The starting design was a nanobody of 113 residues, modelled against a PaaI family thioesterase from Pikeienuella, or possibly one domain of that protein. All structures here were computed rather than measured, and each effect on binding is a prediction of how favorable the interface would be.

Target: MPFARTLGVKVISATPDLVEAEMTIRPDLCTAGGVAHGGVVISLADSLGGLGAFLNLPEGAAGTVTVESKTNLLGSAKSGATVKARTEPVQRGKRLQVWRTDITDEDGKPVALTIQTQLNL

Starting nanobody: QVQLQESGGGLVQPGGSLRLSCAASGTSHTLLYVGWYRQAPGKERELVASIVRRSNTKYAESVEGRFTISRDNVKNTLYLQMNSLKPEDTAMYYCRDQITESWGQGTQVTVSS

Computed backbone of the complex, before any changes:
Amino acid sequence: MPFARTLGVKVISATPDLVEAEMTIRPDLCTAGGVAHGGVVISLADSLGGLGAFLNLPEGAAGTVTVESKTNLLGSAKSGATVKARTEPVQRGKRLQVWRTDITDEDGKPVALTIQTQLNL
Amino acid sequence: QVQLQESGGGLVQPGGSLRLSCAASGTSHTLLYVGWYRQAPGKERELVASIVRRSNTKYAESVEGRFTISRDNVKNTLYLQMNSLKPEDTAMYYCRDQITESWGQGTQVTVSS
Repeated sequence: MPFARTLGVKVISATPDLVEAEMTIRPDLCTAGGVAHGGVVISLADSLGGLGAFLNLPEGAAGTVTVESKTNLLGSAKSGATVKARTEPVQRGKRLQVWRTDITDEDGKPVALTIQTQLNL
Repeated sequence: QVQLQESGGGLVQPGGSLRLSCAASGTSHTLLYVGWYRQAPGKERELVASIVRRSNTKYAESVEGRFTISRDNVKNTLYLQMNSLKPEDTAMYYCRDQITESWGQGTQVTVSS
């Protein structure tokens, strides 16, 4: 995941049922106000939902792509903070998968909730 | 953080066989995208074999037909069966989990000639 590496996403663990990751909010990932850019938070979730779907591809599928993603930005994360992400399946179908990502700050307060649909190719 | 420990290296004669093991511990992480790499003296670390998800395997051309990668999901352990070993296979062998980007410490394989 080259873009996830560029953002500094660190995958802590992955099973078919759960992906856990962290990301430290560097200053260059922030708005002028010193908090994580909403697009960075969205990109973290997209990367993990994509990974979850990839690990659950049915036999014969060549890959997966995001066809829809919706994120509610629920709270901010300051420069220097580390956010935590938990990515879990909602639906693992043959052609489509739906994945949920919950992003929290270091205190467990909500930062974002993403639901995304992955197409199996 | 997942911890990876290789074992099974050693000194072997040309034409011999070895089986390397890599055990994962430290988290509930599943070895779903994993591989063996090797580094010979003075050379860069290179992919030897990988396995993705259930059974999608890939081998370096130099080892294809001689080496077999496998995985035991119950033991969360990765294996490399190395047959028909050559002096050119002498290297430090490492396992890697591509998802967490974790490396083991390595196990030395020396093929004497």

Numbering runs sequentially along each chain, without an antibody scheme. In CDR1, H29 lay against target S13 and A14, both H29 and T30 hydrogen-bonded to the A14 backbone, and L32 touched target P16 and L55. In CDR2, V52 met the target's helical F54, R53 lay across target F54, L55 and L57, and R54 formed a salt bridge with target E59. In CDR3, I99 rested on target V11, A14 and L55, while E101 paired with target R5, which also had the binder's like-charged R96 nearby. This design was the first incumbent, the standard that each variant had to beat.

The prediction for H29T, R53G and T100I was severely impaired binding. The mutations removed the histidine beside target S13 and A14 and the arginine spanning target F54 to L57, and enlarged a peripheral CDR3 residue. No reliable pose emerged, so the damage could not be apportioned.

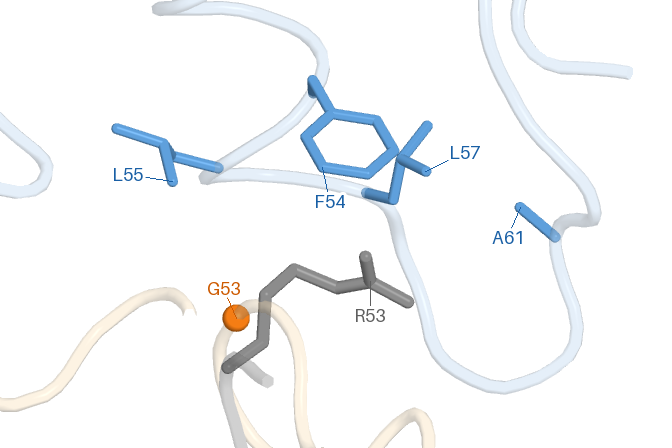
R53G is shown near target F54, L55 and L57, with the old side chain gray, the new one orange and target residues blue. Throughout, dashed lines are the polar contacts of just the one model drawn; the text goes by what most predictions agree on, which may be fewer bonds.

After T27Q, H29I and R54N, the modelled interface was far less stable. T27 had only grazed target S13, but isoleucine lacks the polar ring of H29, and asparagine cannot keep a salt bridge to target E59. Either loss might have mattered, but the placement was too uncertain to tell.

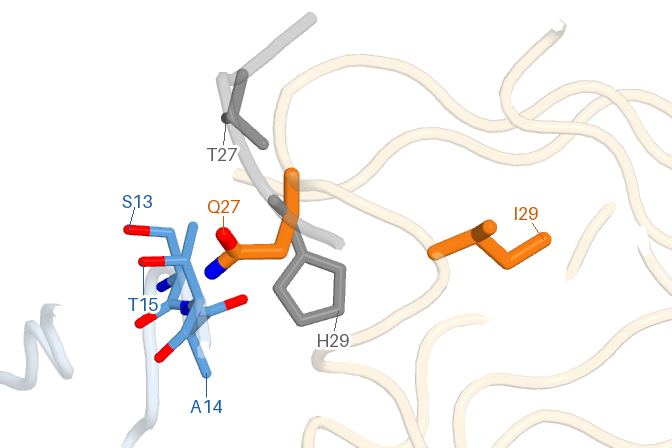
H29I and T27Q are overlaid on the earlier pose beside target S13, A14 and T15.

Swapped into the incumbent, T30R, L32D, R53Y and E101D sharply reduced predicted binding and left no dependable pose. Aspartate brought a charge where leucine had met target P16 and L55, a plausible liability. The other mutations changed residues contacting target A14, F54 and R5, and could also have contributed.

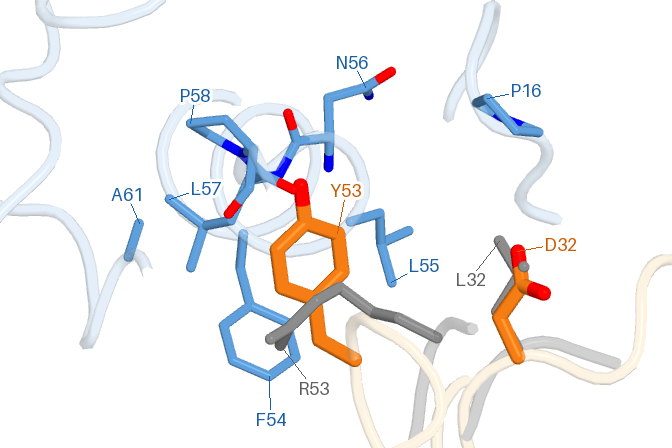
R53Y and L32D are overlaid on the earlier pose near target P16, F54, L55 and L57.

The expected consequence of T100L alone was weakened binding. Threonine had skimmed target V11, I12 and S13, whereas leucine settled against V11 and I12, and binder R96 no longer sat near target R5. Both changes look helpful, so the contacts did not explain the result.

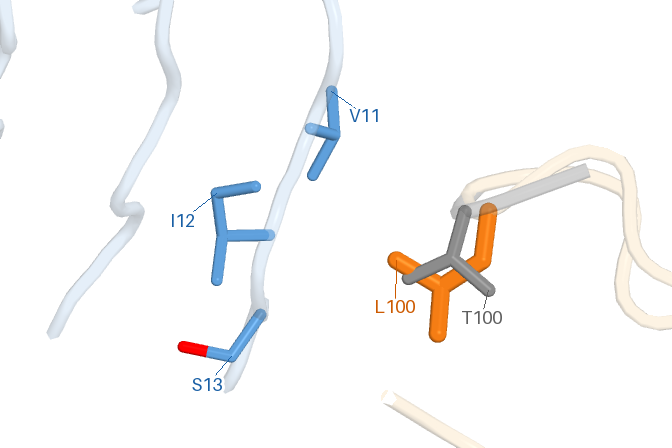
T100L is shown beside target V11, I12 and S13.

With S28A, L32V and T100M, predicted binding went down. S28 and T100 had been marginal contacts, while valine shortened the side chain reaching target P16 and L55. The new arrangement could not be modelled with confidence, and the starting design remained the incumbent.

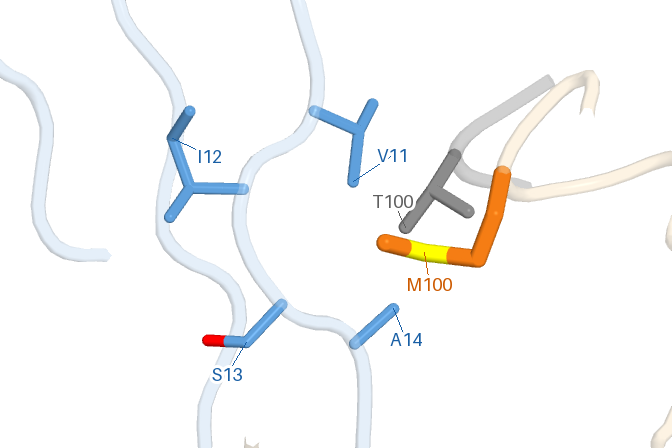
T100M is shown near target V11, I12, S13 and A14.

The computed result for S28N, R54E and I99V was improved binding, and all three were carried forward. N28 brushed target S13 to T15, and V99 kept target V11 and L55 while trading A14 for L51. Binder Y33 gained contact with target F54, and R53 hydrogen-bonded to that residue's backbone. E54 had no persistent partner, so the old salt bridge was evidently dispensable here, although no mutation could be credited individually.

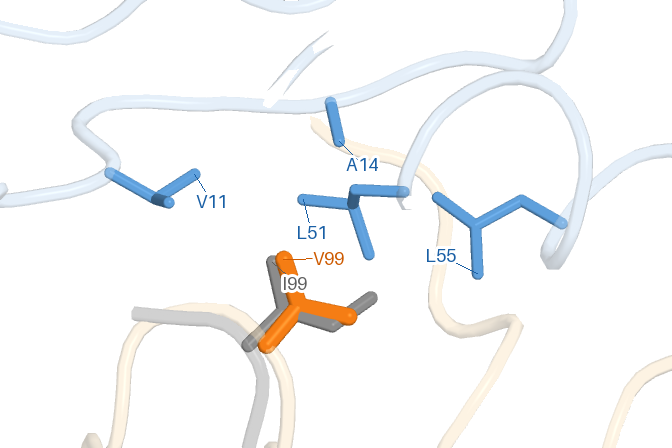
I99V is shown among target V11, A14, L51 and L55.

The predicted interface after T30V, R53M and S55H was much less stable, with no trustworthy pose. Methionine could not reproduce the arginine side chain's hydrogen bonding near target F54 and L57. Valine removed a hydroxyl beside target A14 and P16, and histidine added bulk near target E59. Any of these may have hurt.

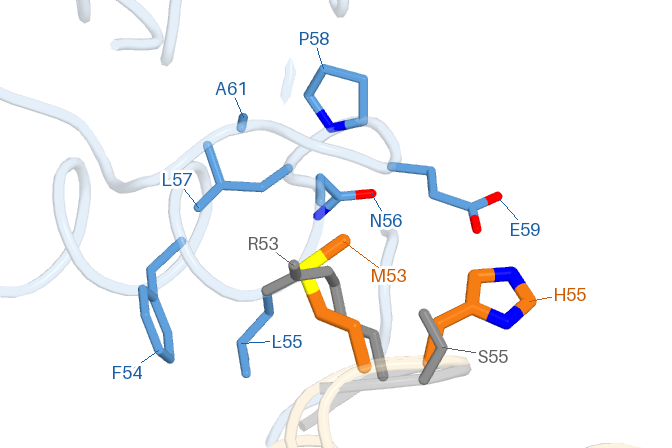
R53M and S55H are overlaid on the earlier pose near target F54, L55, L57 and E59.

Introduced into the incumbent, L32F boosted predicted binding and was kept. Leucine had touched target P16 and L55, whereas phenylalanine engaged L51, F54 and L55. The larger ring probably suited this hydrophobic helix face. Its neighbors adjusted: R53 shifted its packing from target L55 to F54, Y33 lost target F54, and V99 lost target L51.

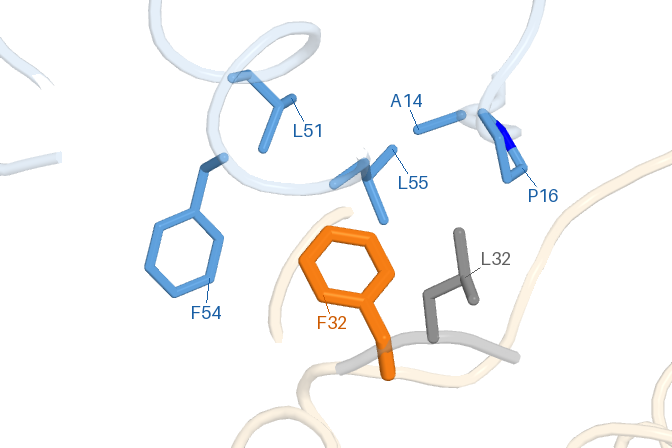
L32F is shown with target P16, L51, F54 and L55.

Together, N28G, T30N, F32L and T100L greatly weakened computed binding. They withdrew the ring from the target helix, altered CDR1 beside target A14 and enlarged the residue on target V11. Without a credible pose, their effects could not be separated.

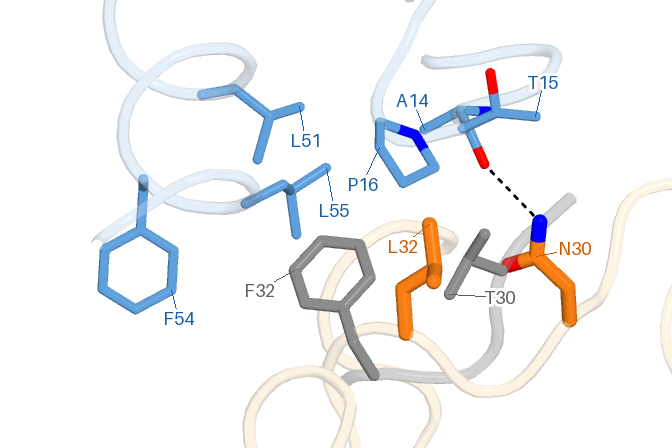
F32L and T30N are shown near target A14, P16, L51, F54 and L55.

When V34A was made alone, predicted binding fell steeply. Neither residue had a lasting target contact, yet F32 left target L51 and F54 for P16, and Y33 moved onto F54. Valine may have been supporting the loop in the position that the phenylalanine needed.

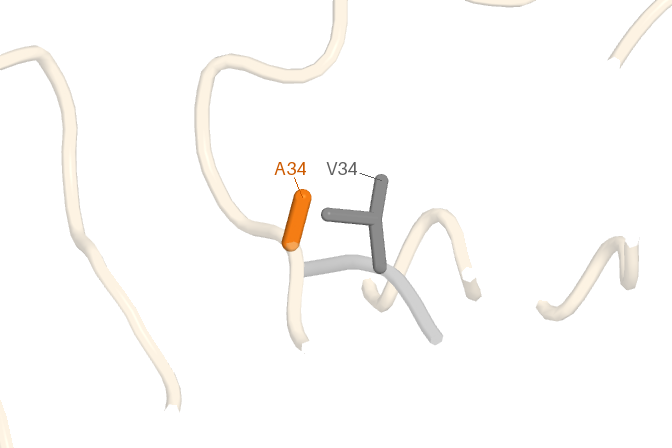
V34A is shown with no target residue close enough to be drawn.

The prediction for T30K, R53G and T100L was heavily impaired binding, and the pose was unresolved. Glycine removed the side chain lying on target F54 and L57, while larger residues arrived beside target A14 and V11.

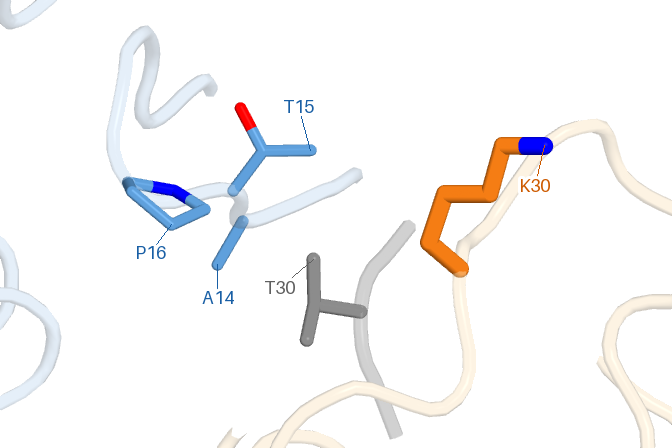
T30K is shown beside target A14, T15 and P16.

After R53G alone, the modelled interface was far less stable. Arginine had rested on target F54 and L57 and hydrogen-bonded to the L57 backbone, but glycine made no consistent contact. V99 regained target L51, which apparently did not compensate in this background.

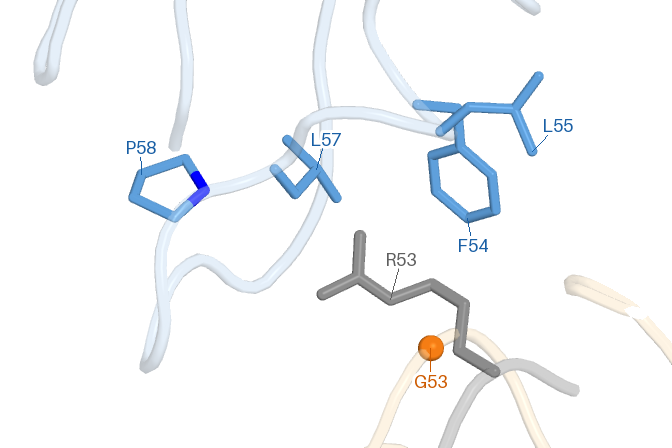
R53G is shown near target F54, L55, L57 and P58.

Placed in the incumbent by itself, T30K impaired predicted binding. The main-chain hydrogen bond to target A14 survived, as it can when only a side chain changes, so the contacts offered no clear explanation.

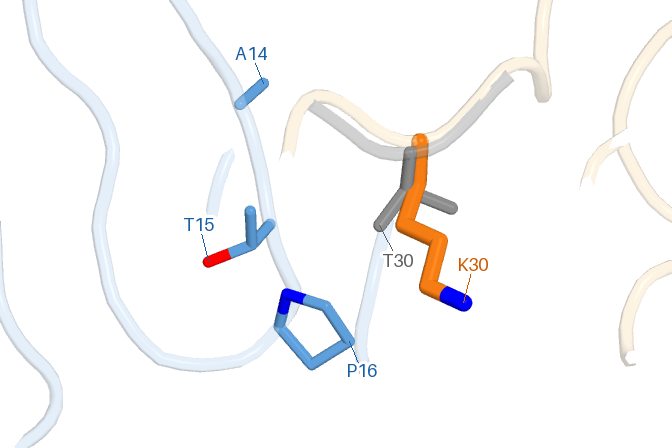
T30K is shown with target A14, T15 and P16.

The expected consequence of T30K, V34A and T100L was much weaker binding. The pose shifted, and K30 lost the hydrogen bond to target A14, although L100 still met target V11. F32 abandoned target L51, F54 and L55 for T15 and P16, while Y33 took up F54. This echoed V34A alone, again suggesting that the ring depended on V34.

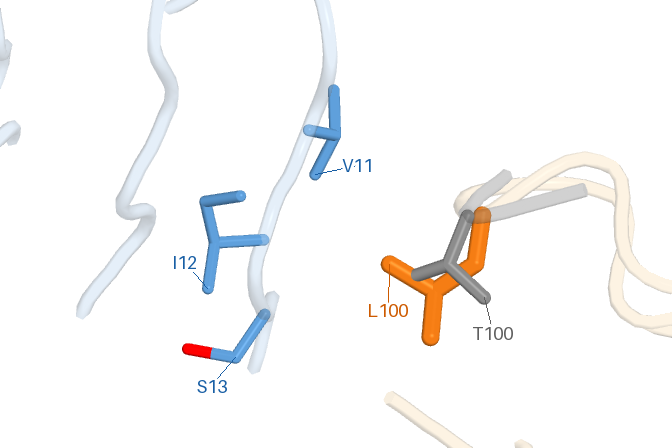
T100L is shown near target V11, I12 and S13.

With F32L, V34A, R53G and T100L, predicted binding went up, and this design became the incumbent. L32 lay on target T15, P16 and L55, Y33 reached target F54, and V52 gained target L55. G53 made only glancing contact, but E54 now formed a main-chain hydrogen bond with target L57. L100 kept target V11, A34 stayed out of contact, and R96 was no longer near target R5.

V34A, R53G and T100L had each been unfavorable alone, and F32L reversed an earlier gain. Perhaps leucine suited the CDR1 arrangement that A34 encouraged, while glycine let CDR2 bring its backbone closer. The gain belonged to the combination.

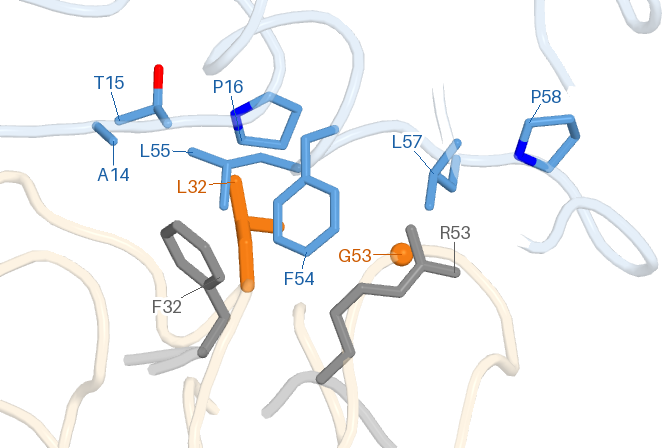
F32L and R53G are shown with target T15, P16, F54, L55 and L57.

The computed result for T30K in this background was essentially unaltered binding, so threonine stayed. Lysine preserved the main-chain bond to target A14 and exchanged contact with P16 for T15. Its earlier cost therefore seemed to depend on the surrounding residues.

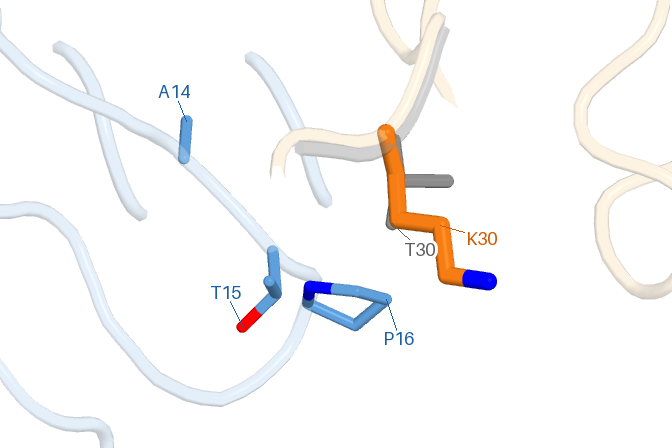
T30K is shown next to target A14, T15 and P16.

The predicted interface after V52L, S55R and L100M was far less stable. Leucine might have crowded target F54 and L55, where valine had fitted. Arginine added bulk and charge near target E59 and G60, and methionine changed the contact with target V11. No convincing pose was available to distinguish these possibilities.

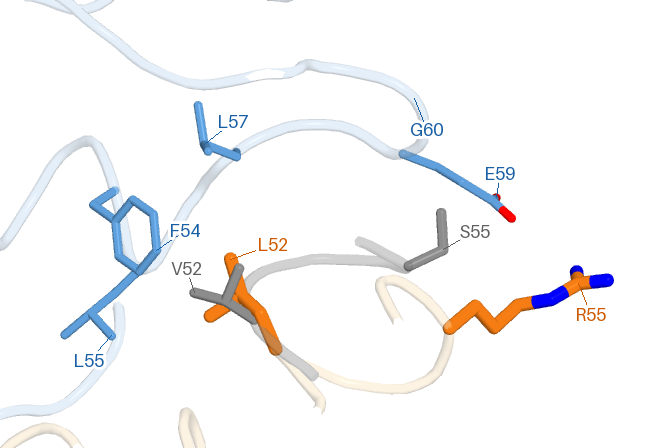
V52L and S55R are shown near target F54, L55, L57, E59 and G60.

The best design overall carried S28N, V34A, R53G, R54E, I99V and T100L, with position 32 back at leucine. It had a confidently modelled interface and was predicted to bind far better than the start.

Final nanobody: QVQLQESGGGLVQPGGSLRLSCAASGTNHTLLYAGWYRQAPGKERELVASIVGESNTKYAESVEGRFTISRDNVKNTLYLQMNSLKPEDTAMYYCRDQVLESWGQGTQVTVSS

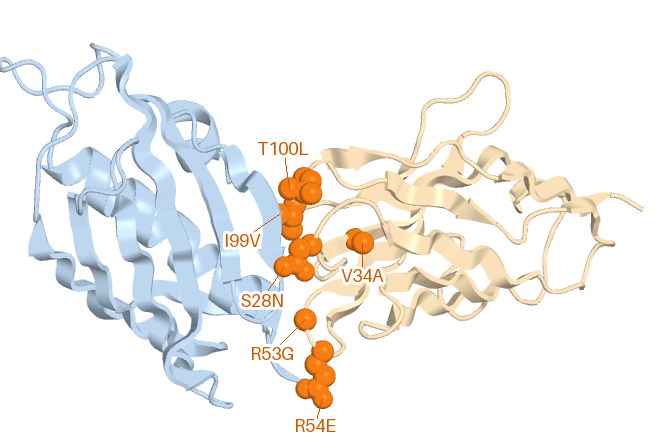
The whole final complex is shown with the target pale blue, the binder pale orange and side chains that differ from the start as orange spheres.

For this target, the predictions favored hydrophobic cover for the helix at F54 and L55, supplied by binder L32, Y33 and V52, and aliphatic residues at binder positions 99 and 100 against target V11. They also favored hydrogen bonds to exposed target backbone: binder H29 and T30 to A14, binder E54 to L57 and E59, and binder N56 to A61. Binder E101 retained its salt bridge with target R5, whereas a positive partner for target E59 was unnecessary, and even E54 was tolerated beside it.

The predictions argued for caution in replacing binder H29, putting a charge at position 32 or enlarging positions 52 and 55, although these were tried only alongside other mutations. Above all, they favored choosing binder positions 32, 34, 53 and 100 together. F32 worked with V34, R53 and T100, and L32 worked better still with A34, G53 and L100, but moving just A34 or G53 into the first set was predicted to be very costly.